# Fitting a nanobody to a bacterial isomerase

A phenylalanine on a helix of 5-carboxymethyl-2-hydroxymuconate Delta-isomerase from Pseudoalteromonas marked the site studied here. Small and aliphatic residues lay around it, with glutamines and lysines nearby. The binder was a 118-residue nanobody.

Target sequence: MPHFILEHSANLPIETEALVSQVQQFACACGLFDPTSVKTRAVAFEHFQLGDGKQGFIHLQIHMMAGRTLEQKQMLTEGALKLLLAKVGEHFALSVHCYDLLSDIYRKN

Starting nanobody: QVQLVETGGGLVQAGGSLRLSCATSGFDFVILFMGWYRQAPGKERELVASINLVGNIEYADSVKGRFTISRDNAKNTISLEMNSLKPDDTAVYYCNIEVFLDGIEENWGQGTQVTVSS

This is the structural model for those sequences.
């Protein structure tokens, strides 16, 4: 059921569809999720400003059901960050955060 | 491609101990899976111990309680501590790593011989 949401500047040095595919493959391979339940998407921001002077940004949000340990979450976000760094390099501001969803208020078909 | 360097094999008497190590080097990549396999003469290669990205560990039944896999994420190394060794543990031991770079890539070490004498 996890949702992987890439928010990014419109100037990425990689095709967005390829980045989405890479994130989807990573999510399916990381060992935390049923591969059939993973949903990955991206949205580009044409207008942005960064305080650190970086060329652009990617922020990845990972929304997943509660129950994973802190260590599992750390390995997930650290792995995802390393993937993003490998794809766009150090001149982009990169960040990843995961969020616990509560099963009692989550609904899907 | 990921480079793998295996160390720690050798000859040991039954009941003894050895520590195998596998160091990875090379490119920025995500390590999805790290494992030790072994192959004895005339047998198929078998998984001995593994650890995945999020820390889940598996052991072959034949080595549970005697072997311990561990990793050092800062050094990108895995180790296999082998205690209470038996002649049946004699094999070439291979380090195996699955990485994510442009998809999933599997890499194998050249193997290190472990020989357990009675």

Residues are numbered sequentially along each chain, without an antibody numbering scheme. All structures and outcomes were computed, and none was confirmed by experiment.

In the starting model, the nanobody's L32 (CDR1), L53 (CDR2) and F100 (CDR3) all lay against that phenylalanine, target F26. Each mutant carried one or two replacements in the nanobody and was compared with the parent, the best design up to that point.

## 1. L32V/D102Y

L32V/D102Y reduced predicted engagement of the target. In the parent, the binder's L32 rested on target F26 and A29, while D102 in CDR3 formed a salt bridge with target K87. Valine shortens the first side chain and tyrosine removes the charge of the second. The mutant could not be placed reliably, and neither replacement could be singled out. The starting design remained the parent.

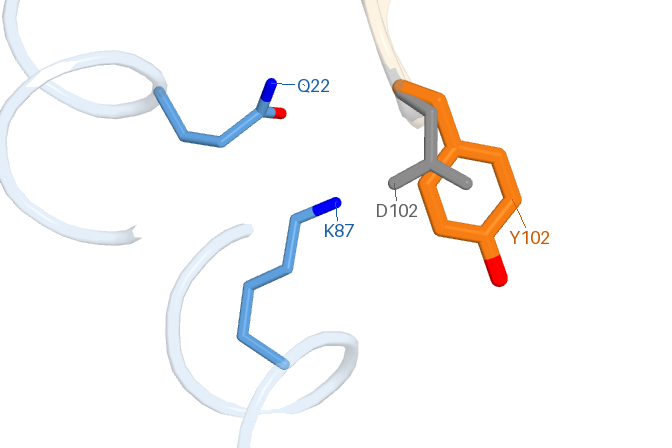
D102Y beside target Q22 and K87, with the old side chain gray, the new one orange and target residues blue. The close-ups each come from a single predicted structure, whose polar contacts are dashed; only those that persist from model to model count as bonds in the text.

## 2. F29G

The F29G mutant was predicted to bind more strongly. This CDR1 position hydrogen-bonded to target K82 through its backbone, which glycine did equally, and V54 gained contact with target Q72. The ring was apparently dispensable, and removing it may have let the loop settle better. F29G was carried forward.

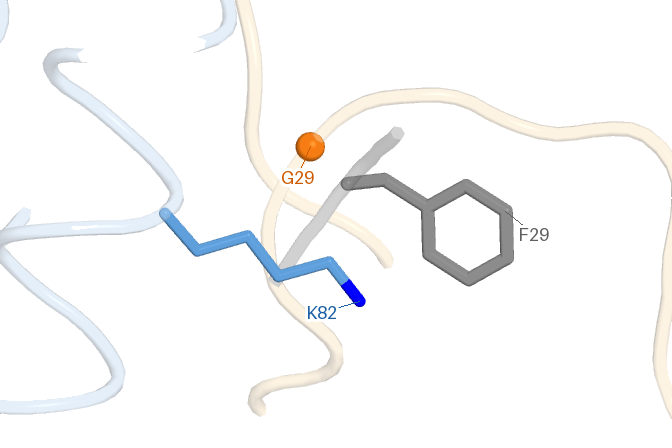
F29G with target K82.

## 3. L53Y

Placed in the parent, L53Y shifted predicted binding sharply for the worse. Tyrosine kept the leucine's packing on target F26 and C30, reached M75, and hydrogen-bonded to the backbone of M75 and G79. However, the binder's V30 lost target L83 and V54 lost target Q72. The larger ring may have made its new contacts by displacing its neighbors.

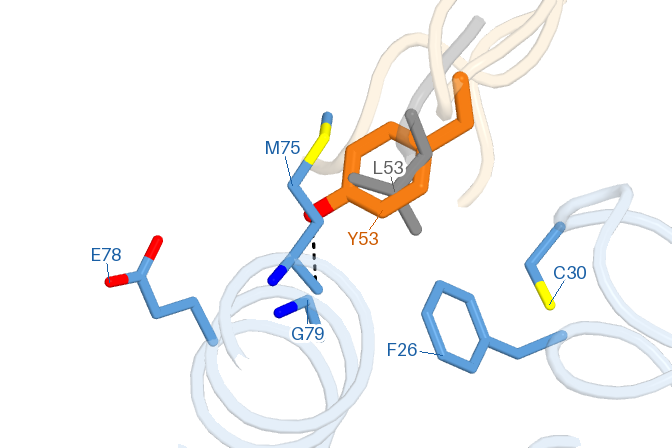
L53Y among target F26, C30, M75, E78 and G79.

## 4. V30F

V30F greatly destabilized the modelled complex. The valine in CDR1 had fitted against target F26, G79, K82 and L83, whereas the mutant had no dependable pose. A glycine in a helix lets a partner approach closely, and phenylalanine was probably too bulky for so close a fit.

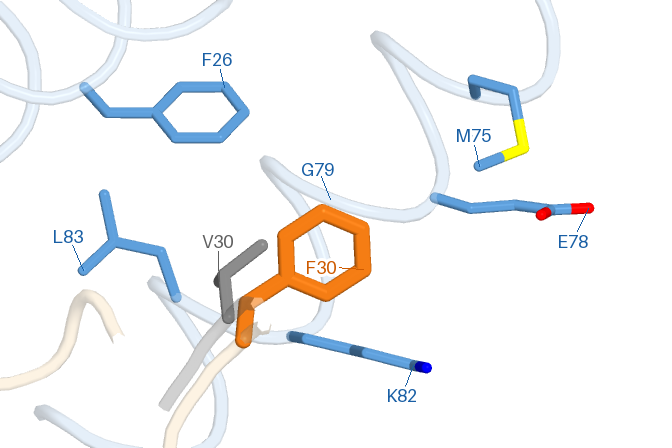
V30F near target F26, G79, K82 and L83.

## 5. G103V

G103V was expected to leave binding about as it was. The glycine in CDR3 only grazed target Q25, and valine made no consistent contact, although L101 gained packing on target K87. The position seemed peripheral, and the parent was kept.

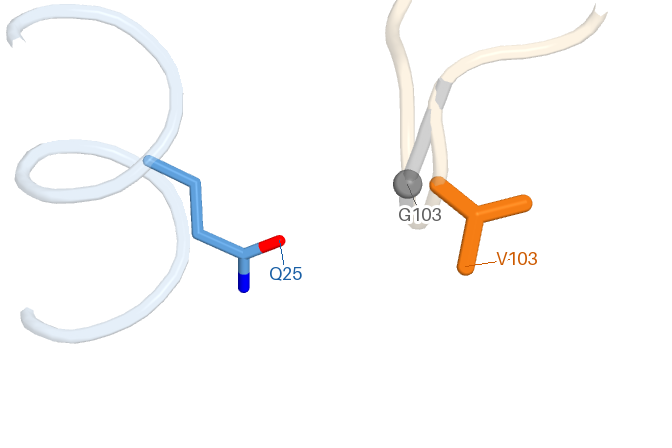
G103V with target Q25.

## 6. F27D

Predicted affinity stayed roughly level with F27D. Both side chains at this CDR1 position merely brushed target K82. An acid near a lysine need not form a salt bridge, and none appeared here. The parent again stayed unchanged.

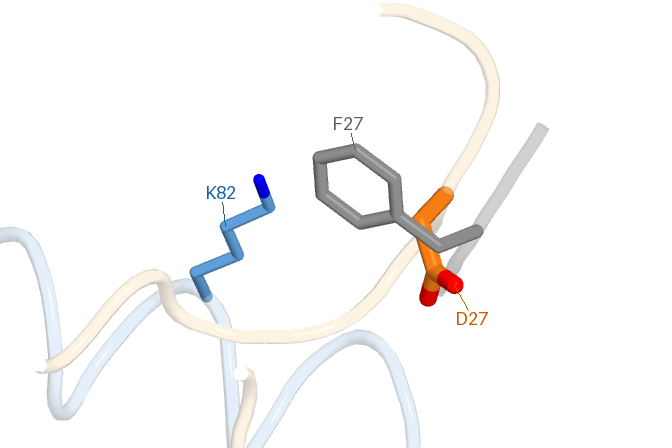
F27D with target K82.

## 7. F100L/G103V

F100L/G103V improved predicted engagement. Leucine retained the phenylalanine's packing on target Q25, F26 and L83 but gave up Q22. Position 103 still only skimmed target Q25, while D102 gained a backbone hydrogen bond to that glutamine.

Since G103V alone had been neutral, F100L was the likelier contributor, perhaps because a smaller hydrophobe let CDR3 sit closer. It was not tested alone, so the two may have acted together. Both entered the parent.

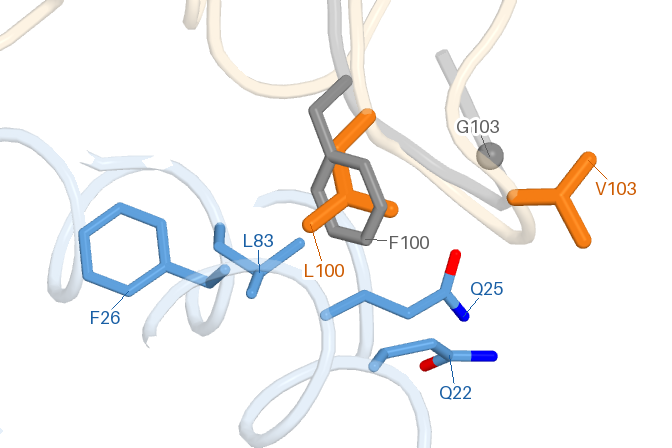
F100L/G103V near target Q22, Q25, F26 and L83.

## 8. L101G/I104L

The L101G/I104L mutant was predicted to bind far less strongly. In CDR3, L101 had packed on target A86, and glycine offered only a backbone hydrogen bond to K87. I104 had a backbone hydrogen bond to target Q25, whereas leucine just grazed Q25 and A29. D102 also lost its bond to Q25. The binder's L32 gained target A29, but the loop seemed less well anchored, and either replacement could have been responsible.

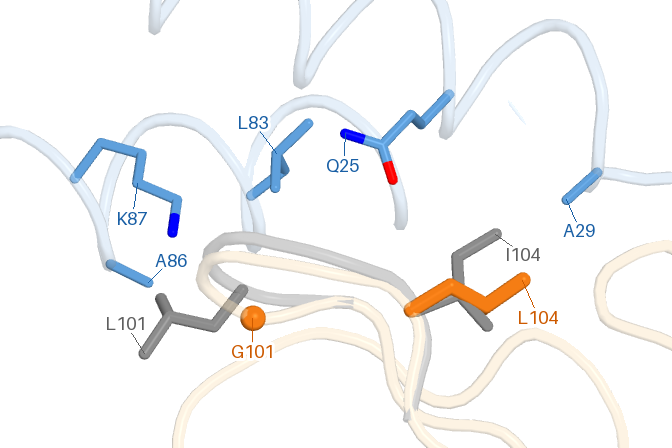
L101G/I104L near target Q25, A29, L83, A86 and K87.

## 9. G29E/V30E

Introducing G29E/V30E moved predicted binding steeply downward. The binder's E29 packed on target A86 and formed a salt bridge with K87, and E30 formed one with target K82. In exchange, position 30 lost its packing on target F26 and L83, and D102 lost both its salt bridge to K87 and its bond to Q25. Exposed ion pairs often contribute little in water, and these probably could not repay the lost contacts. The separate cost of each replacement was unknown.

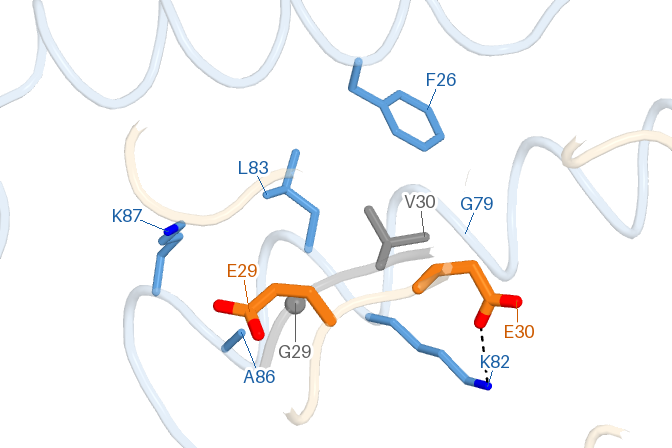
G29E/V30E among target F26, G79, K82, L83, A86 and K87.

## 10. L53E/L101G

L53E/L101G left the modelled complex much less stable, with no trustworthy pose. The parent's L53 had covered target F26 and C30, and L101 had covered target A86. A charge facing a nonpolar surface and a deleted side chain were both plausible causes, and this mutant could not separate them.

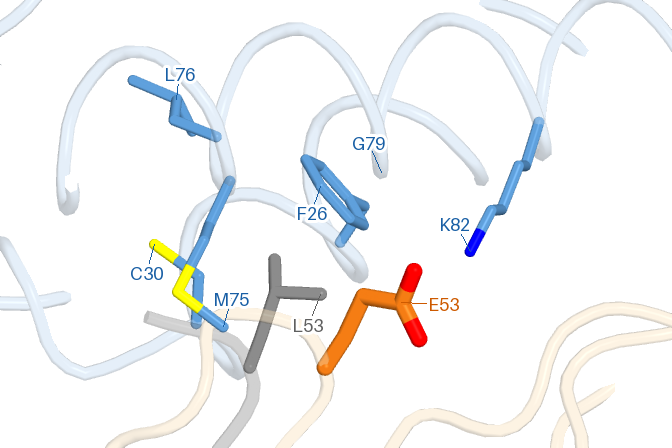
L53E near target F26, C30, M75, L76 and G79.

## 11. L32G

L32G was expected to weaken binding severely. The binder's leucine had lain against target F26, and without it no convincing arrangement emerged. Together with the earlier mutant containing L32V, this suggested that the position needed the reach of leucine, although only the glycine was tested alone.

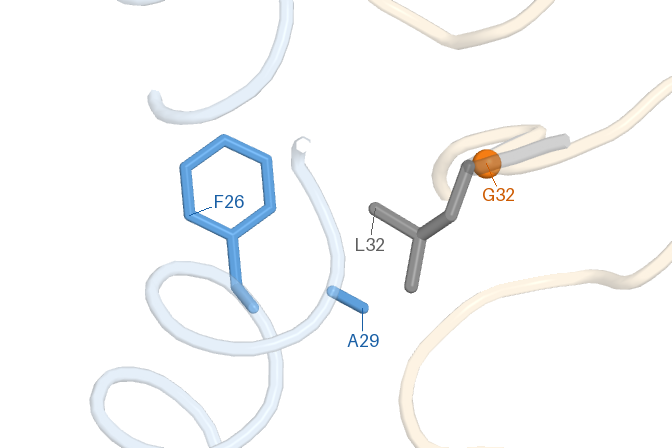
L32G with target F26 and A29.

## 12. V54N

Predicted affinity fell sharply with V54N. The valine in CDR2 had packed against the target's own L32 and its Q72, but the mutant's position was uncertain. Asparagine is similar in size yet polar, so burying its amide against a leucine was probably costly.

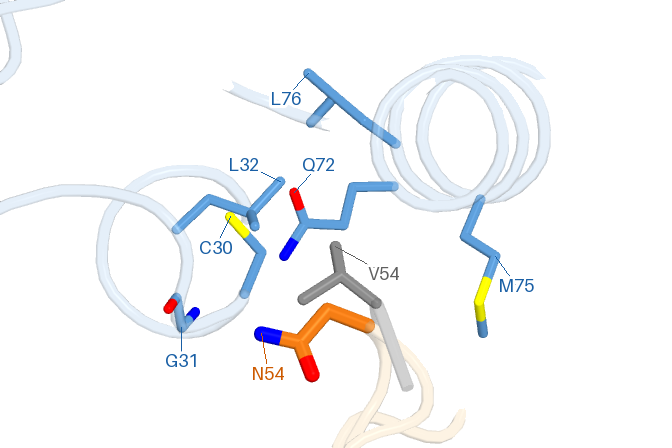
V54N near target C30, G31, L32, Q72, M75 and L76.

## 13. L101F

With L101F, predicted engagement improved. Leucine had packed on target A86. Phenylalanine kept that contact, extended onto target K87 and added a backbone hydrogen bond to it. The hydrocarbon stem of a lysine can support an aromatic ring, and this edge of the site apparently had room for one. L101F was carried forward.

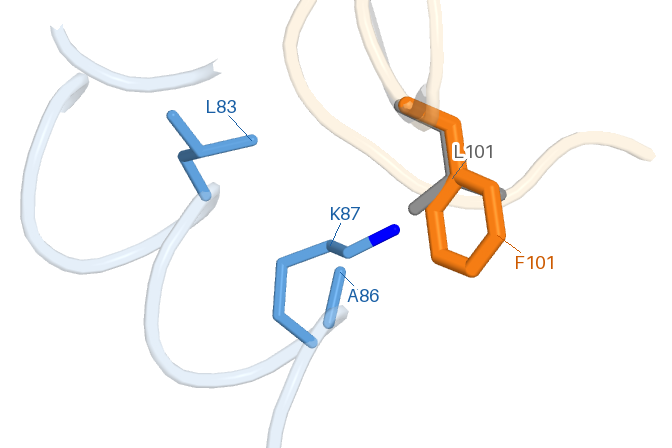
L101F with target L83, A86 and K87.

## 14. I104S

The I104S mutant was predicted to bind much more weakly. The backbone hydrogen bond from position 104 to target Q25 disappeared, and serine made no lasting contact. The binder's L32 slid from target F26 to A29, L100 lost target Q25 and L83, and F101 moved onto target Q22 and Q25. Such widespread changes suggested that isoleucine had helped hold CDR3 in its binding shape.

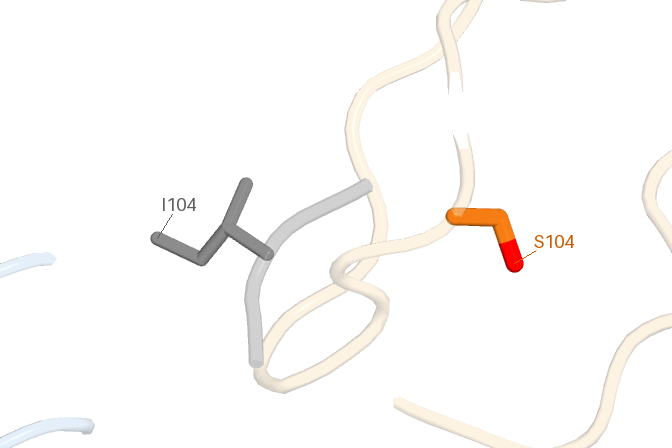
I104S, with the old binder laid onto the new pose and no target residue near enough to draw.

## 15. I104H

In the same parent, I104H shifted predicted binding in a strongly unfavorable direction. Histidine also lost the bond to target Q25, and the binder's L32 and F101 moved as they had with serine. V30 lost target G79 and L100 lost target L83. A larger side chain was evidently not enough to preserve the pose.

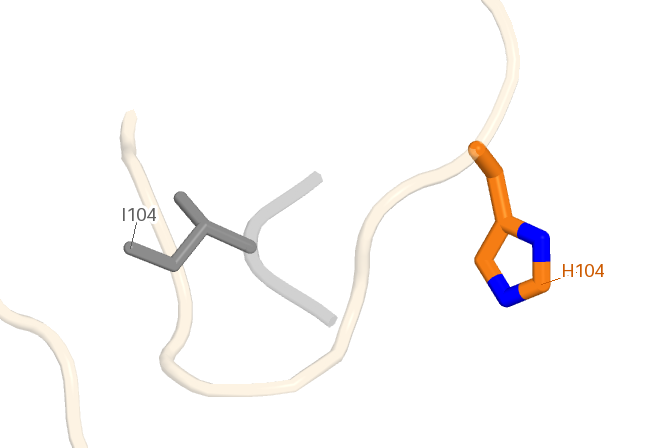
I104H, with the old binder superimposed on the new pose and no target residue close enough to show.

## 16. N52Q

N52Q left the stability of the modelled complex about the same. Asparagine in CDR2 lightly touched target C30 and G31, and the longer glutamine also skimmed target A29. L53 gained packing on target G79, while V54 gained packing and a backbone-to-backbone hydrogen bond with target C30. The contacts did not explain why these additions brought no benefit. The parent was retained.

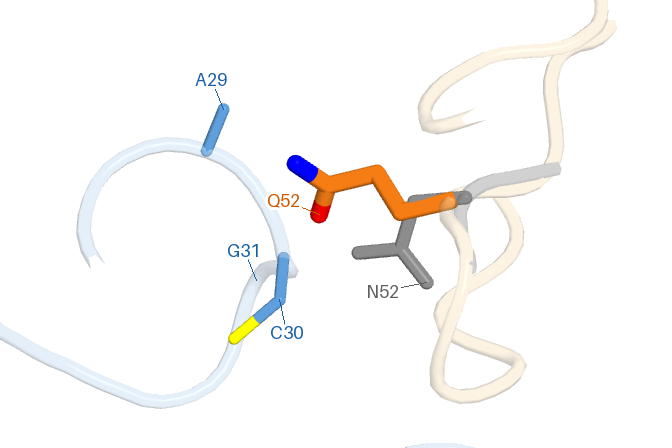
N52Q with target A29, C30 and G31.

## 17. I104P

I104P was expected to weaken binding greatly. Proline restricts the backbone and lacks an amide hydrogen, and the bond to target Q25 vanished again. The binder's G29 gained a backbone hydrogen bond to target K82, but its L32 left target F26 and L100 left target Q25 and L83. Because serine and histidine had behaved similarly, the shared cause was more likely the loss of isoleucine than anything peculiar to proline.

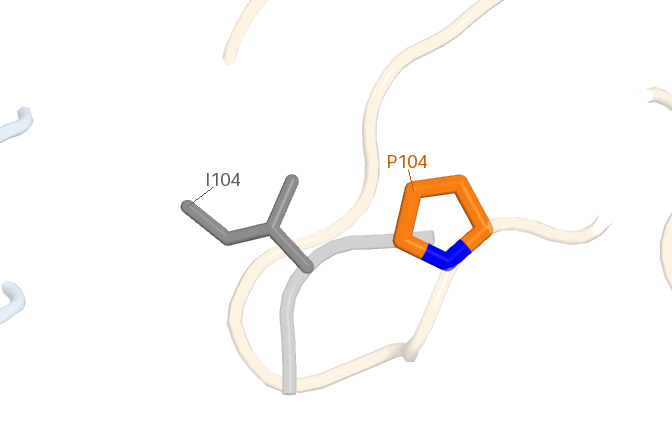
I104P, with the old binder overlaid on the new pose and no target residue within drawing range.

## 18. L100M/I104E

Predicted affinity dropped steeply with L100M/I104E. In the parent, L100 packed on target Q25, F26 and L83, and I104 bonded to Q25 through its backbone. The mutant had no credible pose. The earlier results at position 104 made the glutamate suspect, but the effect of methionine remained unknown.

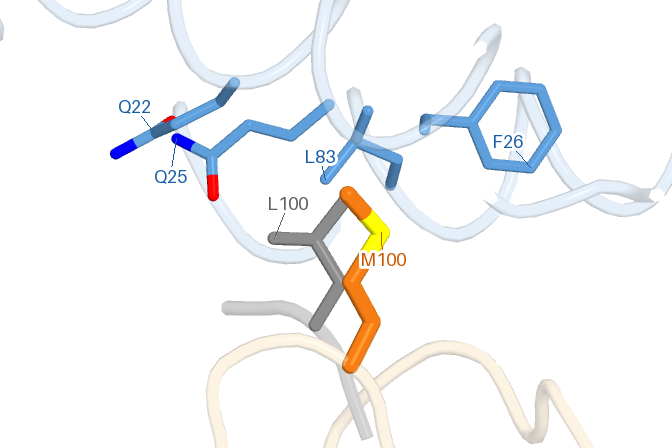
L100M near target Q22, Q25, F26 and L83.

## What the predictions favored

The best design was mutant 13, which carried F29G/F100L/L101F/G103V. It had a confidently modelled interface and was predicted to bind far better than the starting nanobody.

Final nanobody: QVQLVETGGGLVQAGGSLRLSCATSGFDGVILFMGWYRQAPGKERELVASINLVGNIEYADSVKGRFTISRDNAKNTISLEMNSLKPDDTAVYYCNIEVLFDVIEENWGQGTQVTVSS

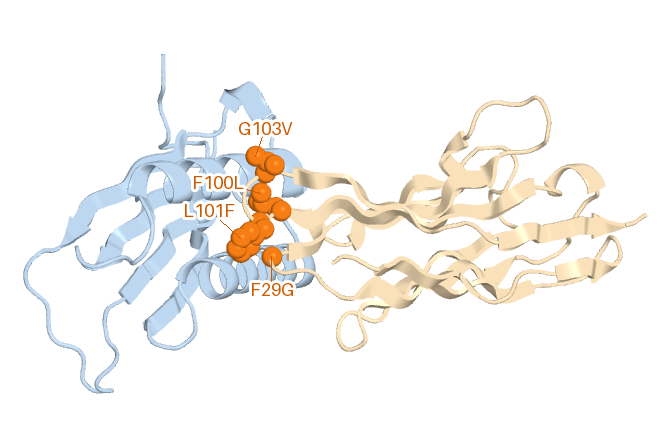
The final complex, with the target pale blue, the binder pale orange and side chains that differ from the start as orange spheres.

The predictions favored moderately sized aliphatic side chains around target F26: valine at binder position 30 and leucine at 32, 53 and 100. These also covered target C30, G79 and L83, while the binder's V54 extended the nonpolar contact to target L32. An aromatic ring suited binder position 101, over target A86 and K87.

Polar anchoring came from the binder's D102, which paired with target K87, and from the backbone hydrogen bonds of D102 and I104 to target Q25. Every mutant that replaced I104 fared far worse, so the models favored keeping it. Glycine was preferred to phenylalanine at binder position 29, and positions 27, 52 and 103 tolerated the replacements tried.

The changes to avoid were bulky rings at binder positions 30 and 53, removal of the side chain at 32, and a polar amide at 54. Mutants with glutamate at 30 or 53, or glycine at 101, were also disfavored, though each carried a second replacement. New hydrogen bonds and salt bridges brought no predicted gain when they came at the expense of the close nonpolar fit around target F26 and L83.